# Designing a nanobody against a Nocardia DUF3263 protein

The target is a DUF3263 domain-containing protein from Nocardia.

Target sequence: MNQMETELLEFAVAWAPYGGNDDEAFVRFGLSSVQFHARLLRLLHGPAAHVLTHATRAALHRQCSDRLRHVRYENDRPA

Starting nanobody, numbered sequentially along the chain: QVQLQESGGGLVQPGGSLRLSCAASGRTDNIYLTSWFRQAPGKEREFVAVASWTSGSTFYADSVQGRFTVSRDDAKNTVYLQMNSLKPEDTAVYYCAILKKLEVFNFYNYWGQGTQVTVSS

Backbone model:
């Protein structure tokens, strides 16, 4: 896991009990909500998830599901 | 490693206001966030508010949204909870906490001793 992926996952863990913090993620990583959660979801399905408790992993999966489902409706709308 | 001291609690009438303080001392590096929890007698500790240590961006429990505000004074390493429009249901011991990274993926919550808030006629 590279340094950015480590920092991204650490950030996600810190904010997981509160449902995340998309504004802070953008300031810190330059990622939109969709970009952040797509990357986080990939990390959760990989070996990096071994460092997480079951409760934290479950909370982050729910967070990713919520964010990625909602944004799909926004992206499908005409400009 | 870090010590937290709450203050500002007391007795107040419904509709009144209080401002709680949480002074942090010791090793205050690598703090991610600060939070407030409360615990009424016979009940489980419940979340009140959380803020980013650096940016101050905040989230609140639904029960306090619009009435409570978190702020921070960087120079004093002090976090505040401004409580307005207080209700008897807000009666509890209020605890501040900080989440600090000790090592990669090793976070620790430091807790204060708590301060009593009583809202009663």
């Amino acid at each position: 896991m590279n340094q950015m992926e480590t920092e991204l996952l650490e950030f996600a863990v810190a904010w997981a009990p509160y449902g995340g913090n998309d504004d802070e993620a953008f300031v810190r990583f330059g990622l939109s909500s969709v970009q952040f959660h797509a990357r986080l979801l990939r990390l959760l399905h990989g070996p990096a998830a071994h460092v997480l408790t079951h409760a934290t992993r479950a909370a982050l999966h729910r967070q990713c599901s919520d964010r990625l489902r909602h944004v799909r409706y926004e992206n499908d709308r005409p400009a | 490693q870090v010590q937290l001291q709450e203050s500002g609690g007391g007795l107040v009438q419904p509709g009144g206001s209080l401002r709680l303080s949480c002074a942090a001392s010791g090793r205050t590096d690598n703090i991610y966030l600060t939070s407030w929890f409360r615990q009424a007698p016979g009940k489980e500790r419940e979340f009140v508010a959380v803020a980013s240590w650096t940016s101050g961006s905040t989230f609140y429990a639904d029960s306090v949204q619009g009435r409570f505000t978190v702020s921070r004074d960087d120079a004093k390493n002090t976090v505040y909870l401004q409580m307005n429009s207080l209700k008897p249901e807000d009666t509890a011991v209020y605890y501040c906490a900080i989440l600090k990274k000790l090592e990669v993926f090793n976070f620790y919550n430091y807790w204060g001793q708590g301060t009593q808030v009583t809202v009663s006629s």

Every structure and binding outcome here comes from prediction, and none has been measured.

## CDR2 and the target's Trp15 and Glu24

The first step mutates the binder's serine 52 to aspartate. This CDR2 serine rests against the target's Trp15 and hydrogen-bonds to its Glu24. How would affinity compare with that of the parent sequence, the best design so far?

Predicted affinity is lower, so the mutation is dropped. The variant cannot be placed reliably, but a negative charge beside Glu24, with no new positive charge to offset it, is a plausible cause.

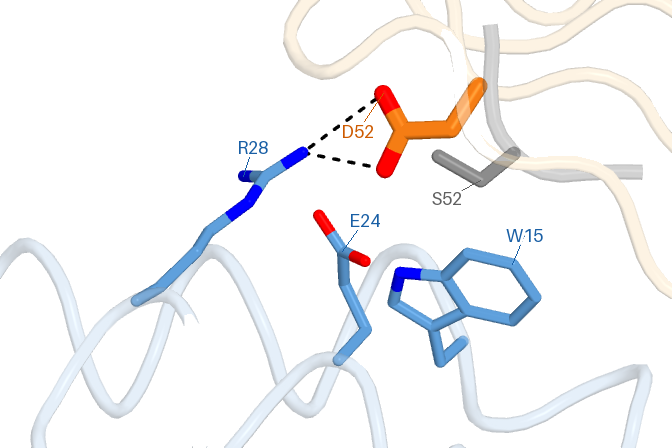
Serine 52 to aspartate near the target's Trp15, Glu24 and Arg28, with the old side chain gray, the new one orange and target residues blue. In every panel, a dashed line is a polar contact in that particular model; a bond that most other predictions lack is treated as absent in the text.

Next door, Ala51 only grazes the target's Trp15. Does changing alanine 51 to phenylalanine sacrifice binding strength?

Yes, a great deal of predicted strength is lost, and no dependable complex emerges. The ring may be too large for this spot at the base of CDR2.

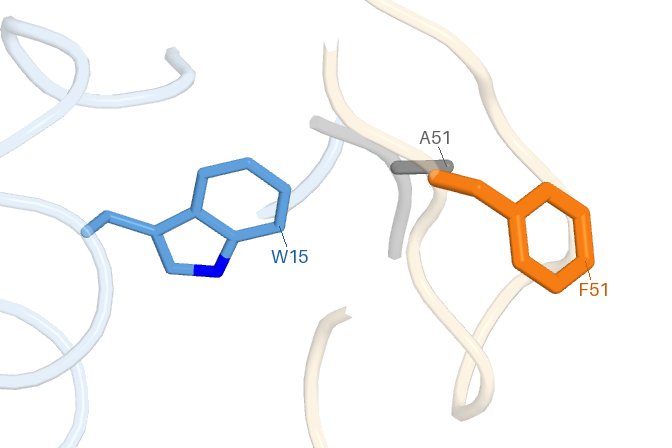
Alanine 51 to phenylalanine beside the target's Trp15.

The binder's Thr54 also hydrogen-bonds to the target's Glu24. Would changing threonine 54 to arginine make it bind better or worse?

Neither: predicted binding is about the same, and the parent sequence stays. The arginine merely brushes the target's Glu24 and Arg28. Opposite charges nearby do not guarantee a salt bridge.

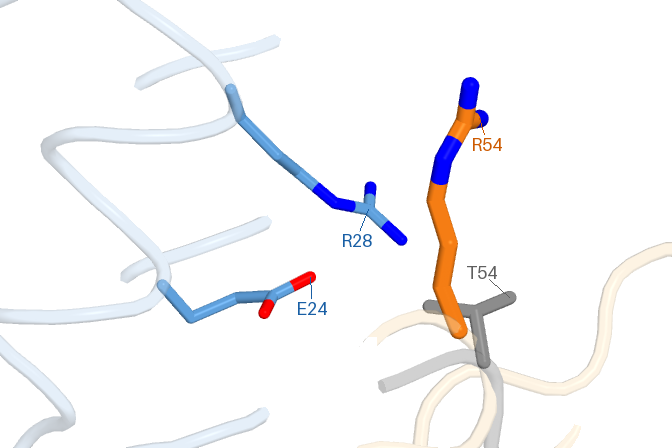
Threonine 54 to arginine near the target's Glu24 and Arg28.

Now take serine 55 to lysine, serine 57 to histidine and valine 104 to serine together. The serines hydrogen-bond to the target's Glu24 and Asn21 respectively, while Val104, in CDR3, skims its Thr6 and Glu10. Does binding survive intact?

Yes, it is predicted to hold about level, and the parent sequence is retained. Lys55 lightly touches Glu24 and Val27, His57 makes a backbone hydrogen bond with Asn21 and leans on Asp23, and Ser104 hydrogen-bonds to Glu10. Gains and losses may cancel.

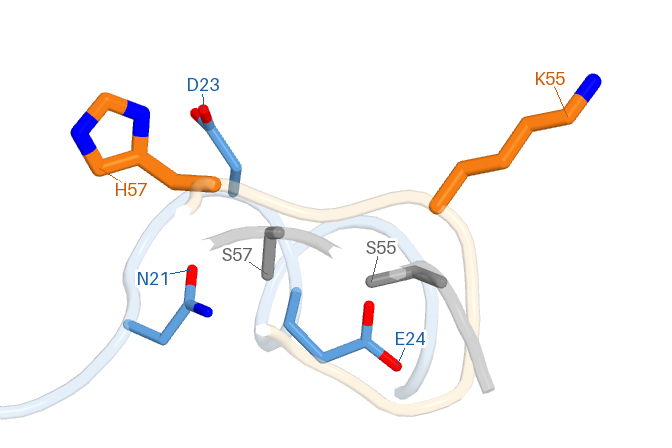
Serine 57 to histidine and serine 55 to lysine near the target's Asn21, Asp23 and Glu24.

## CDR3 and the target's first helix

Imagine changing tyrosine 32 to arginine, serine 57 to glutamate, valine 104 to tyrosine and phenylalanine 107 to leucine. On the target, Tyr32 meets Ala14, Ser57 bonds to Asn21, Val104 skims Thr6 and Glu10, and Phe107 covers Glu10 and Val13. How would affinity compare?

Predicted affinity is far lower, with no trustworthy placement. Removing aromatic contacts or adding acid near the target's Glu24 could each hurt, but this step cannot separate them.

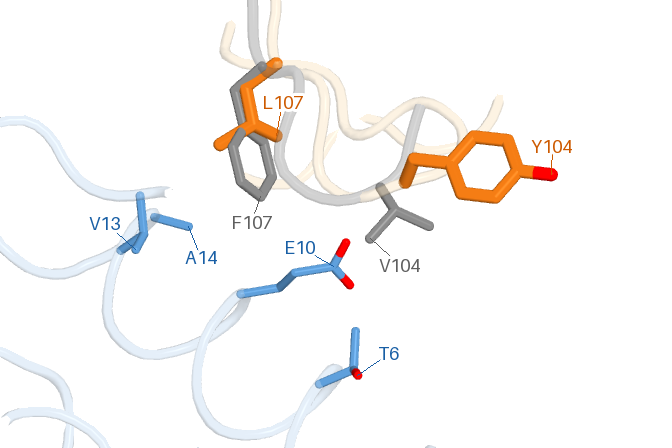
Phenylalanine 107 to leucine and valine 104 to tyrosine, overlaid on the parent pose near the target's Thr6, Glu10, Val13 and Ala14.

The binder's Phe105 lies against the target's Met1, Thr6, Leu9, Glu10 and Val51, and makes a backbone hydrogen bond with Glu10. Does mutating phenylalanine 105 to glutamate cost binding strength?

Yes, the predicted loss is large and the binding mode becomes uncertain. Glutamate probably suits neither the greasy patch formed by Leu9 and Val51 nor the negative charge of Glu10.

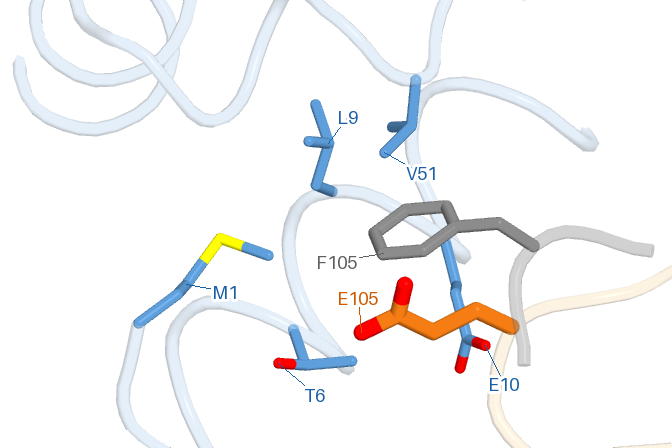
Phenylalanine 105 to glutamate, overlaid on the parent pose near the target's Leu9, Glu10 and Val51.

Leu99, at the start of CDR3, sits against the target's Ala14. Would changing leucine 99 to lysine give a better or worse binder?

Much worse, by prediction, with no reliable docked structure. Alanine's methyl group offers a charge no partner, so burying lysine there is likely costly.

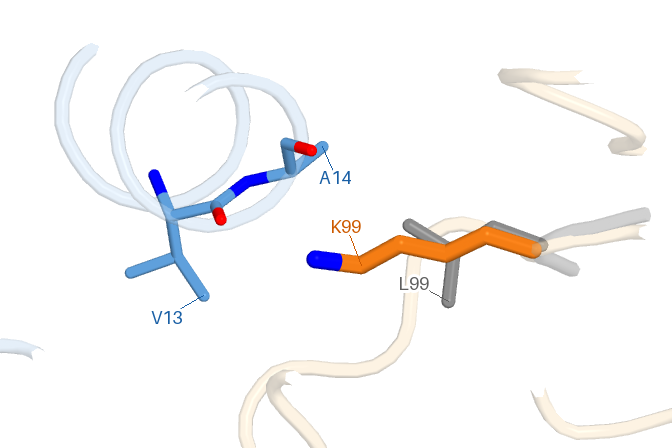
Leucine 99 to lysine, overlaid on the parent pose near the target's Val13 and Ala14.

The next step changes valine 50 to phenylalanine, valine 104 to tyrosine and phenylalanine 105 to tryptophan. Val50 contacts the target's Trp15 and Tyr18, Val104 skims Thr6 and Glu10, and Phe105 covers the Leu9 patch. Does binding come through intact?

No, it is predicted to weaken sharply, and the complex is poorly defined. Every replacement is larger, which suggests crowding, though no single mutation can be blamed.

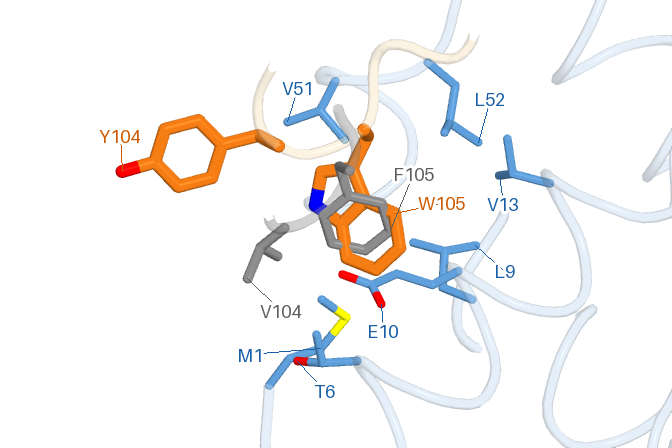
Phenylalanine 105 to tryptophan and valine 104 to tyrosine near the target's Thr6, Leu9, Glu10 and Val51.

Picture instead leucine 33 to glycine, serine 52 to aspartate, valine 104 to proline and phenylalanine 105 to leucine. Leu33, in CDR1, contacts the target's Trp15 and Tyr18, Ser52 meets Trp15 and Glu24, and Val104 and Phe105 lie by Thr6 and Glu10. Where would affinity land?

Predicted affinity falls far below that of the parent sequence, without a convincing pose. Aspartate 52 has already hurt on its own, and glycine may leave a cavity against the target's rings. The effect of the CDR3 mutations cannot be read from this.

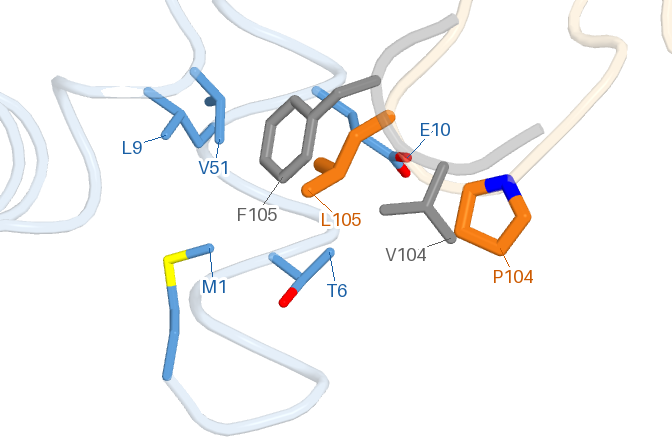
Phenylalanine 105 to leucine and valine 104 to proline, overlaid on the parent pose near the target's Thr6, Leu9, Glu10 and Val51.

## The surface from the target's Trp15 to Glu24

The binder's Phe59, in CDR2, rests on the target's Trp15 and Asn21. Does changing phenylalanine 59 to tyrosine give up binding strength?

Yes, predicted strength drops, and the variant has no secure placement. The added hydroxyl may lack room or a partner, but the contacts do not settle why.

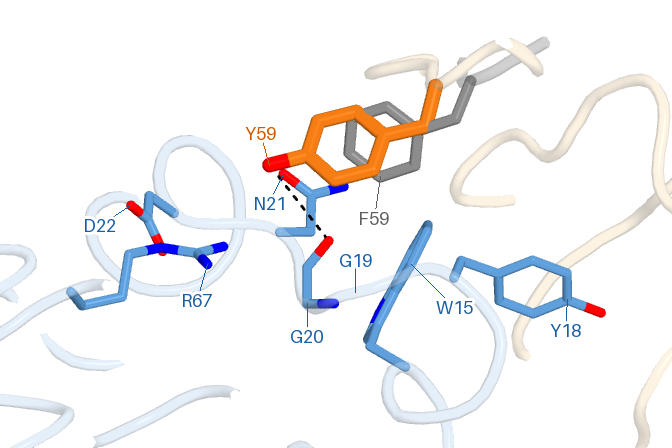
Phenylalanine 59 to tyrosine near the target's Trp15, Tyr18 and Asn21.

Consider serine 57 to arginine, phenylalanine 105 to leucine and asparagine 109 to leucine. Ser57 bonds to the target's Asn21, Phe105 covers the Leu9 patch, and Asn109, in CDR3, has no lasting contact. Would this variant bind better or worse?

Better, the prediction says, and it becomes the parent sequence. Arg57 forms a salt bridge with Glu24. Leu105 keeps Leu9, Glu10, Val51 and the backbone hydrogen bond, while Leu109 grazes Pro17 and Tyr18.

Elsewhere, the binder's Ser35 and Phe37 close in on the target's Tyr18, with Ser35 adding a hydrogen bond, while Ser52 loses its bond to Glu24 and most of its contact with Trp15. The salt bridge and the fuller enclosure of Tyr18 may both help, but the mutations share the credit.

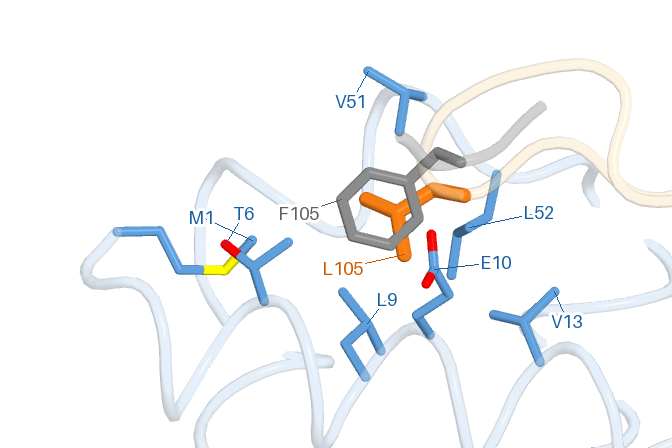
Phenylalanine 105 to leucine near the target's Leu9, Glu10 and Val51.

With the binder's Arg57 now paired to the target's Glu24, does binding survive a change of arginine 57 to leucine?

No, predicted binding weakens greatly and the docking becomes unreliable. Leucine cannot pair with a carboxylate, so this lone mutation suggests that the salt bridge matters to the new parent sequence.

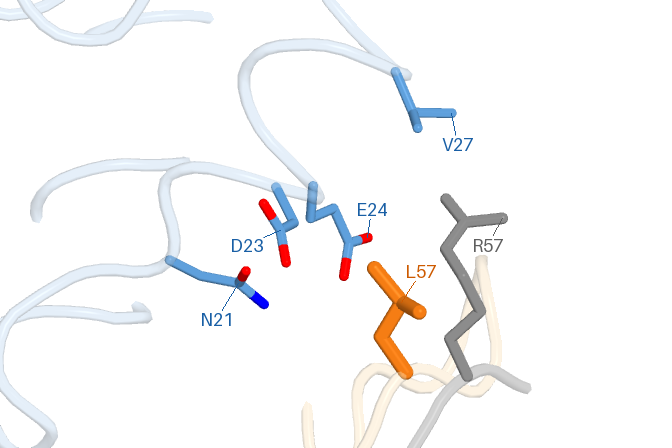
Arginine 57 to leucine near the target's Asn21, Asp23, Glu24 and Val27.

Back in CDR1, Leu33 touches the target's Trp15 and Tyr18. Suppose the only mutation is leucine 33 to phenylalanine. How would affinity compare?

Predicted affinity is higher, and the mutation is carried forward. Phe33 keeps both aromatic neighbours and also reaches the target's Ala14. Its broad ring probably fills this hydrophobic space more completely.

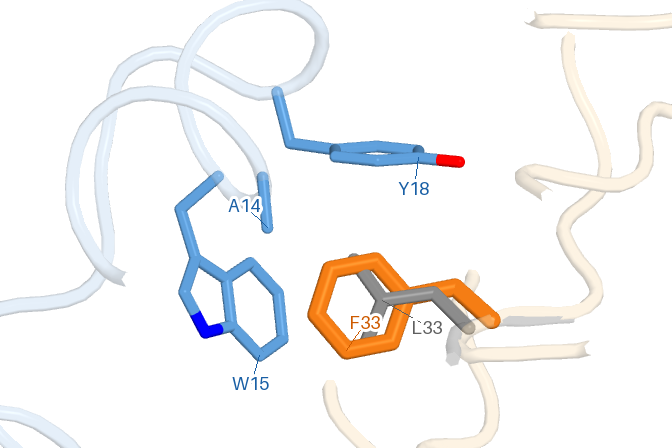
Leucine 33 to phenylalanine among the target's Ala14, Trp15 and Tyr18.

## The CDR loops around the central aromatic contacts

This step combines serine 52 to aspartate, tryptophan 53 to arginine, glutamate 103 to glycine and valine 104 to proline. Ser52 now just brushes the target's Trp15, Trp53 has no steady contact, Glu103 grazes Glu10, and Val104 skims Thr6 and Glu10. Is binding strength sacrificed?

No, predicted strength improves, and all four mutations join the parent sequence. Asp52 presses on Trp15 and forms a salt bridge with the target's Arg28, although it remains near the like charge of Glu24. Arg53 and Gly103 make no lasting contact, and Pro104 only grazes Glu10. The binder's Leu109 settles onto Pro17, while Ser55 loses its bond to Glu24.

Aspartate 52 was unfavorable earlier, so context seems to matter: Arg57 may now offset the charge of Glu24. Removing Glu103 might also ease repulsion from Glu10, but neither idea is tested alone.

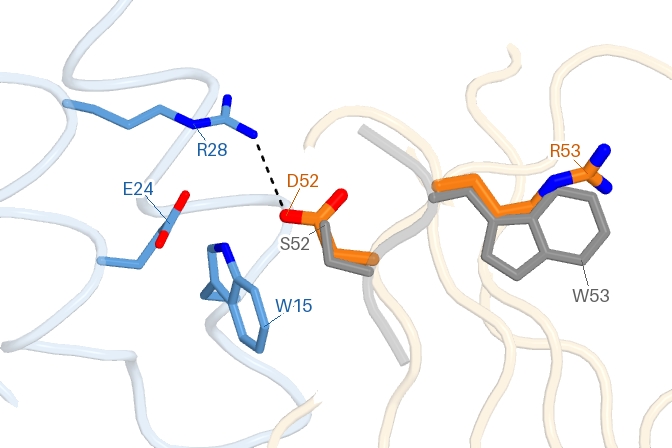
Serine 52 to aspartate and tryptophan 53 to arginine near the target's Trp15, Glu24 and Arg28.

Next come threonine 54 to serine, asparagine 106 to isoleucine, tyrosine 108 to glutamate and leucine 109 to histidine. Thr54 now hydrogen-bonds to the target's Arg28, Leu109 rests on Pro17, and the other two have no steady contact. Would the variant bind better or worse?

It is predicted to bind worse and is set aside. His109 contacts Pro17 and hydrogen-bonds to Tyr18, and the binder's Tyr32 gains contact with Ala14. However, Ser54, Ile106 and Glu108 hold nothing steadily, and Asp52 slips off Trp15. The losses in CDR2 may outweigh the gains.

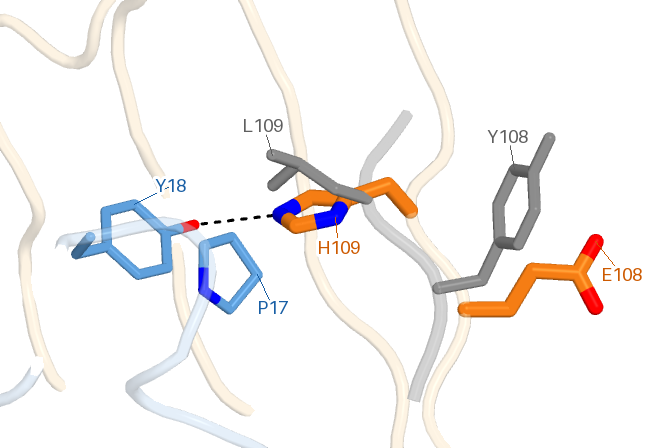
Leucine 109 to histidine and tyrosine 108 to glutamate near the target's Pro17 and Tyr18.

Take phenylalanine 33 to serine, aspartate 52 to asparagine, phenylalanine 59 to methionine and lysine 101 to threonine. Both phenylalanines and Asp52 contact the target's Trp15, Asp52 pairs with Arg28, and Lys101, in CDR3, pairs with Glu10. Does binding remain intact?

No, predicted binding is far weaker, and the nanobody shifts position. Ser33 and Asn52 hydrogen-bond to the target's His45, Met59 lies on His45 and Ala49, and Thr101 has no steady partner. Contacts with Tyr18, Val51 and Glu10 are lost too. Stripping away aromatic rings and salt bridges together probably leaves too little to hold the original site.

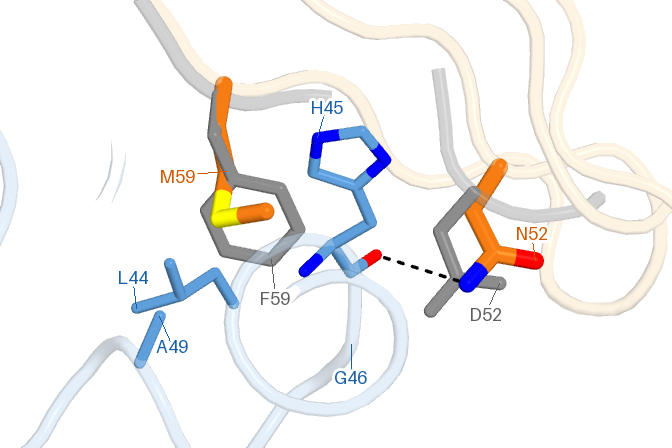
Phenylalanine 59 to methionine and aspartate 52 to asparagine near the target's His45 and Ala49, with the earlier binder overlaid on the variant's pose.

Thr58, in CDR2, makes no steady contact with the target. What would changing threonine 58 to asparagine do to affinity?

Predicted affinity is much lower, with no dependable pose. Target contacts do not explain this. Threonine favors beta strands, so it may support the shape that positions its neighbours Arg57 and Phe59.

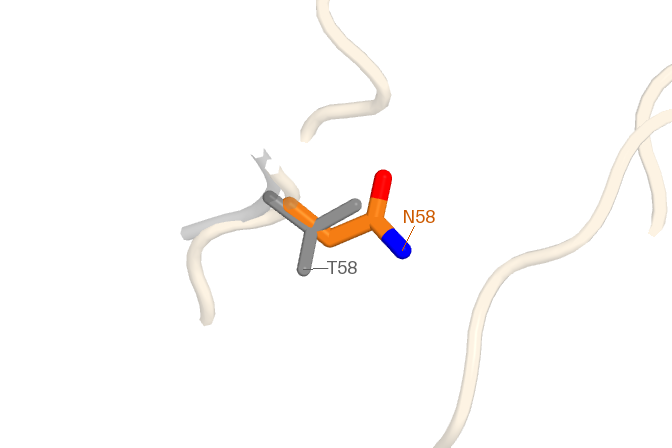
Threonine 58 to asparagine, overlaid on the parent pose, with no target residue close enough to draw.

Now change tyrosine 32 to serine, threonine 54 to serine, arginine 57 to lysine and leucine 99 to tyrosine. Tyr32 has no lasting contact, Thr54 bonds to the target's Arg28, Arg57 pairs with Glu24, and Leu99 meets Ala14. Does this sacrifice binding strength?

Yes, predicted strength falls steeply and the placement is uncertain, so the parent sequence stands. Tyrosine may crowd Ala14, and lysine may not reproduce arginine's geometry, but the causes are entangled.

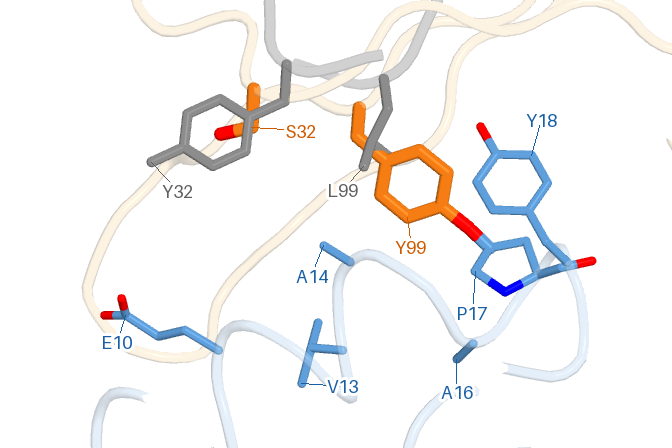
Leucine 99 to tyrosine and tyrosine 32 to serine near the target's Val13, Ala14, Pro17 and Tyr18.

## What this target wants from a binder

The best design overall carries Phe33, Asp52, Arg53, Arg57, Gly103, Pro104, Leu105 and Leu109. It is predicted to bind far better than the starting nanobody, with a confidently modelled interface.

Its sequence: QVQLQESGGGLVQPGGSLRLSCAASGRTDNIYFTSWFRQAPGKEREFVAVADRTSGRTFYADSVQGRFTVSRDDAKNTVYLQMNSLKPEDTAVYYCAILKKLGPLNFYLYWGQGTQVTVSS

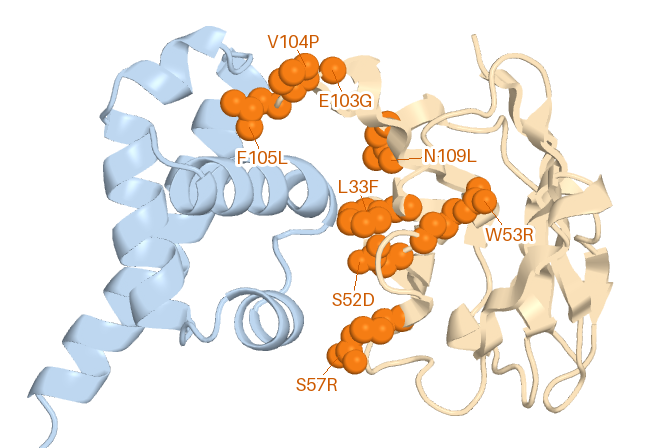
The whole final complex, with the target pale blue, the binder pale orange and side chains that differ from the start as orange spheres.

The predictions favor a close hydrophobic fit around the target's Ala14, Trp15 and Tyr18. The binder supplies it with Phe33, Val50, Phe59, Leu99 and the framework's Phe37 and Phe47, while Ser35 hydrogen-bonds to Tyr18. In CDR3, they favor nonpolar side chains: Leu105 against the target's Leu9 and Val51, Phe107 against Val13 and Ala14, and Leu109 against Pro17.

Around that core, the favored design matches charges. The binder's Arg57 pairs with Glu24, Lys101 with Glu10, and Asp52 with Arg28, which Thr54 also hydrogen-bonds. The acid at 52 is favored only alongside other changes, Arg57 among them.

The predictions disfavor lysine at binder position 99, glutamate at 105, phenylalanine at 51, tyrosine at 59 and leucine in place of Arg57. They also favor keeping Thr58, even though it has no steady contact with the target.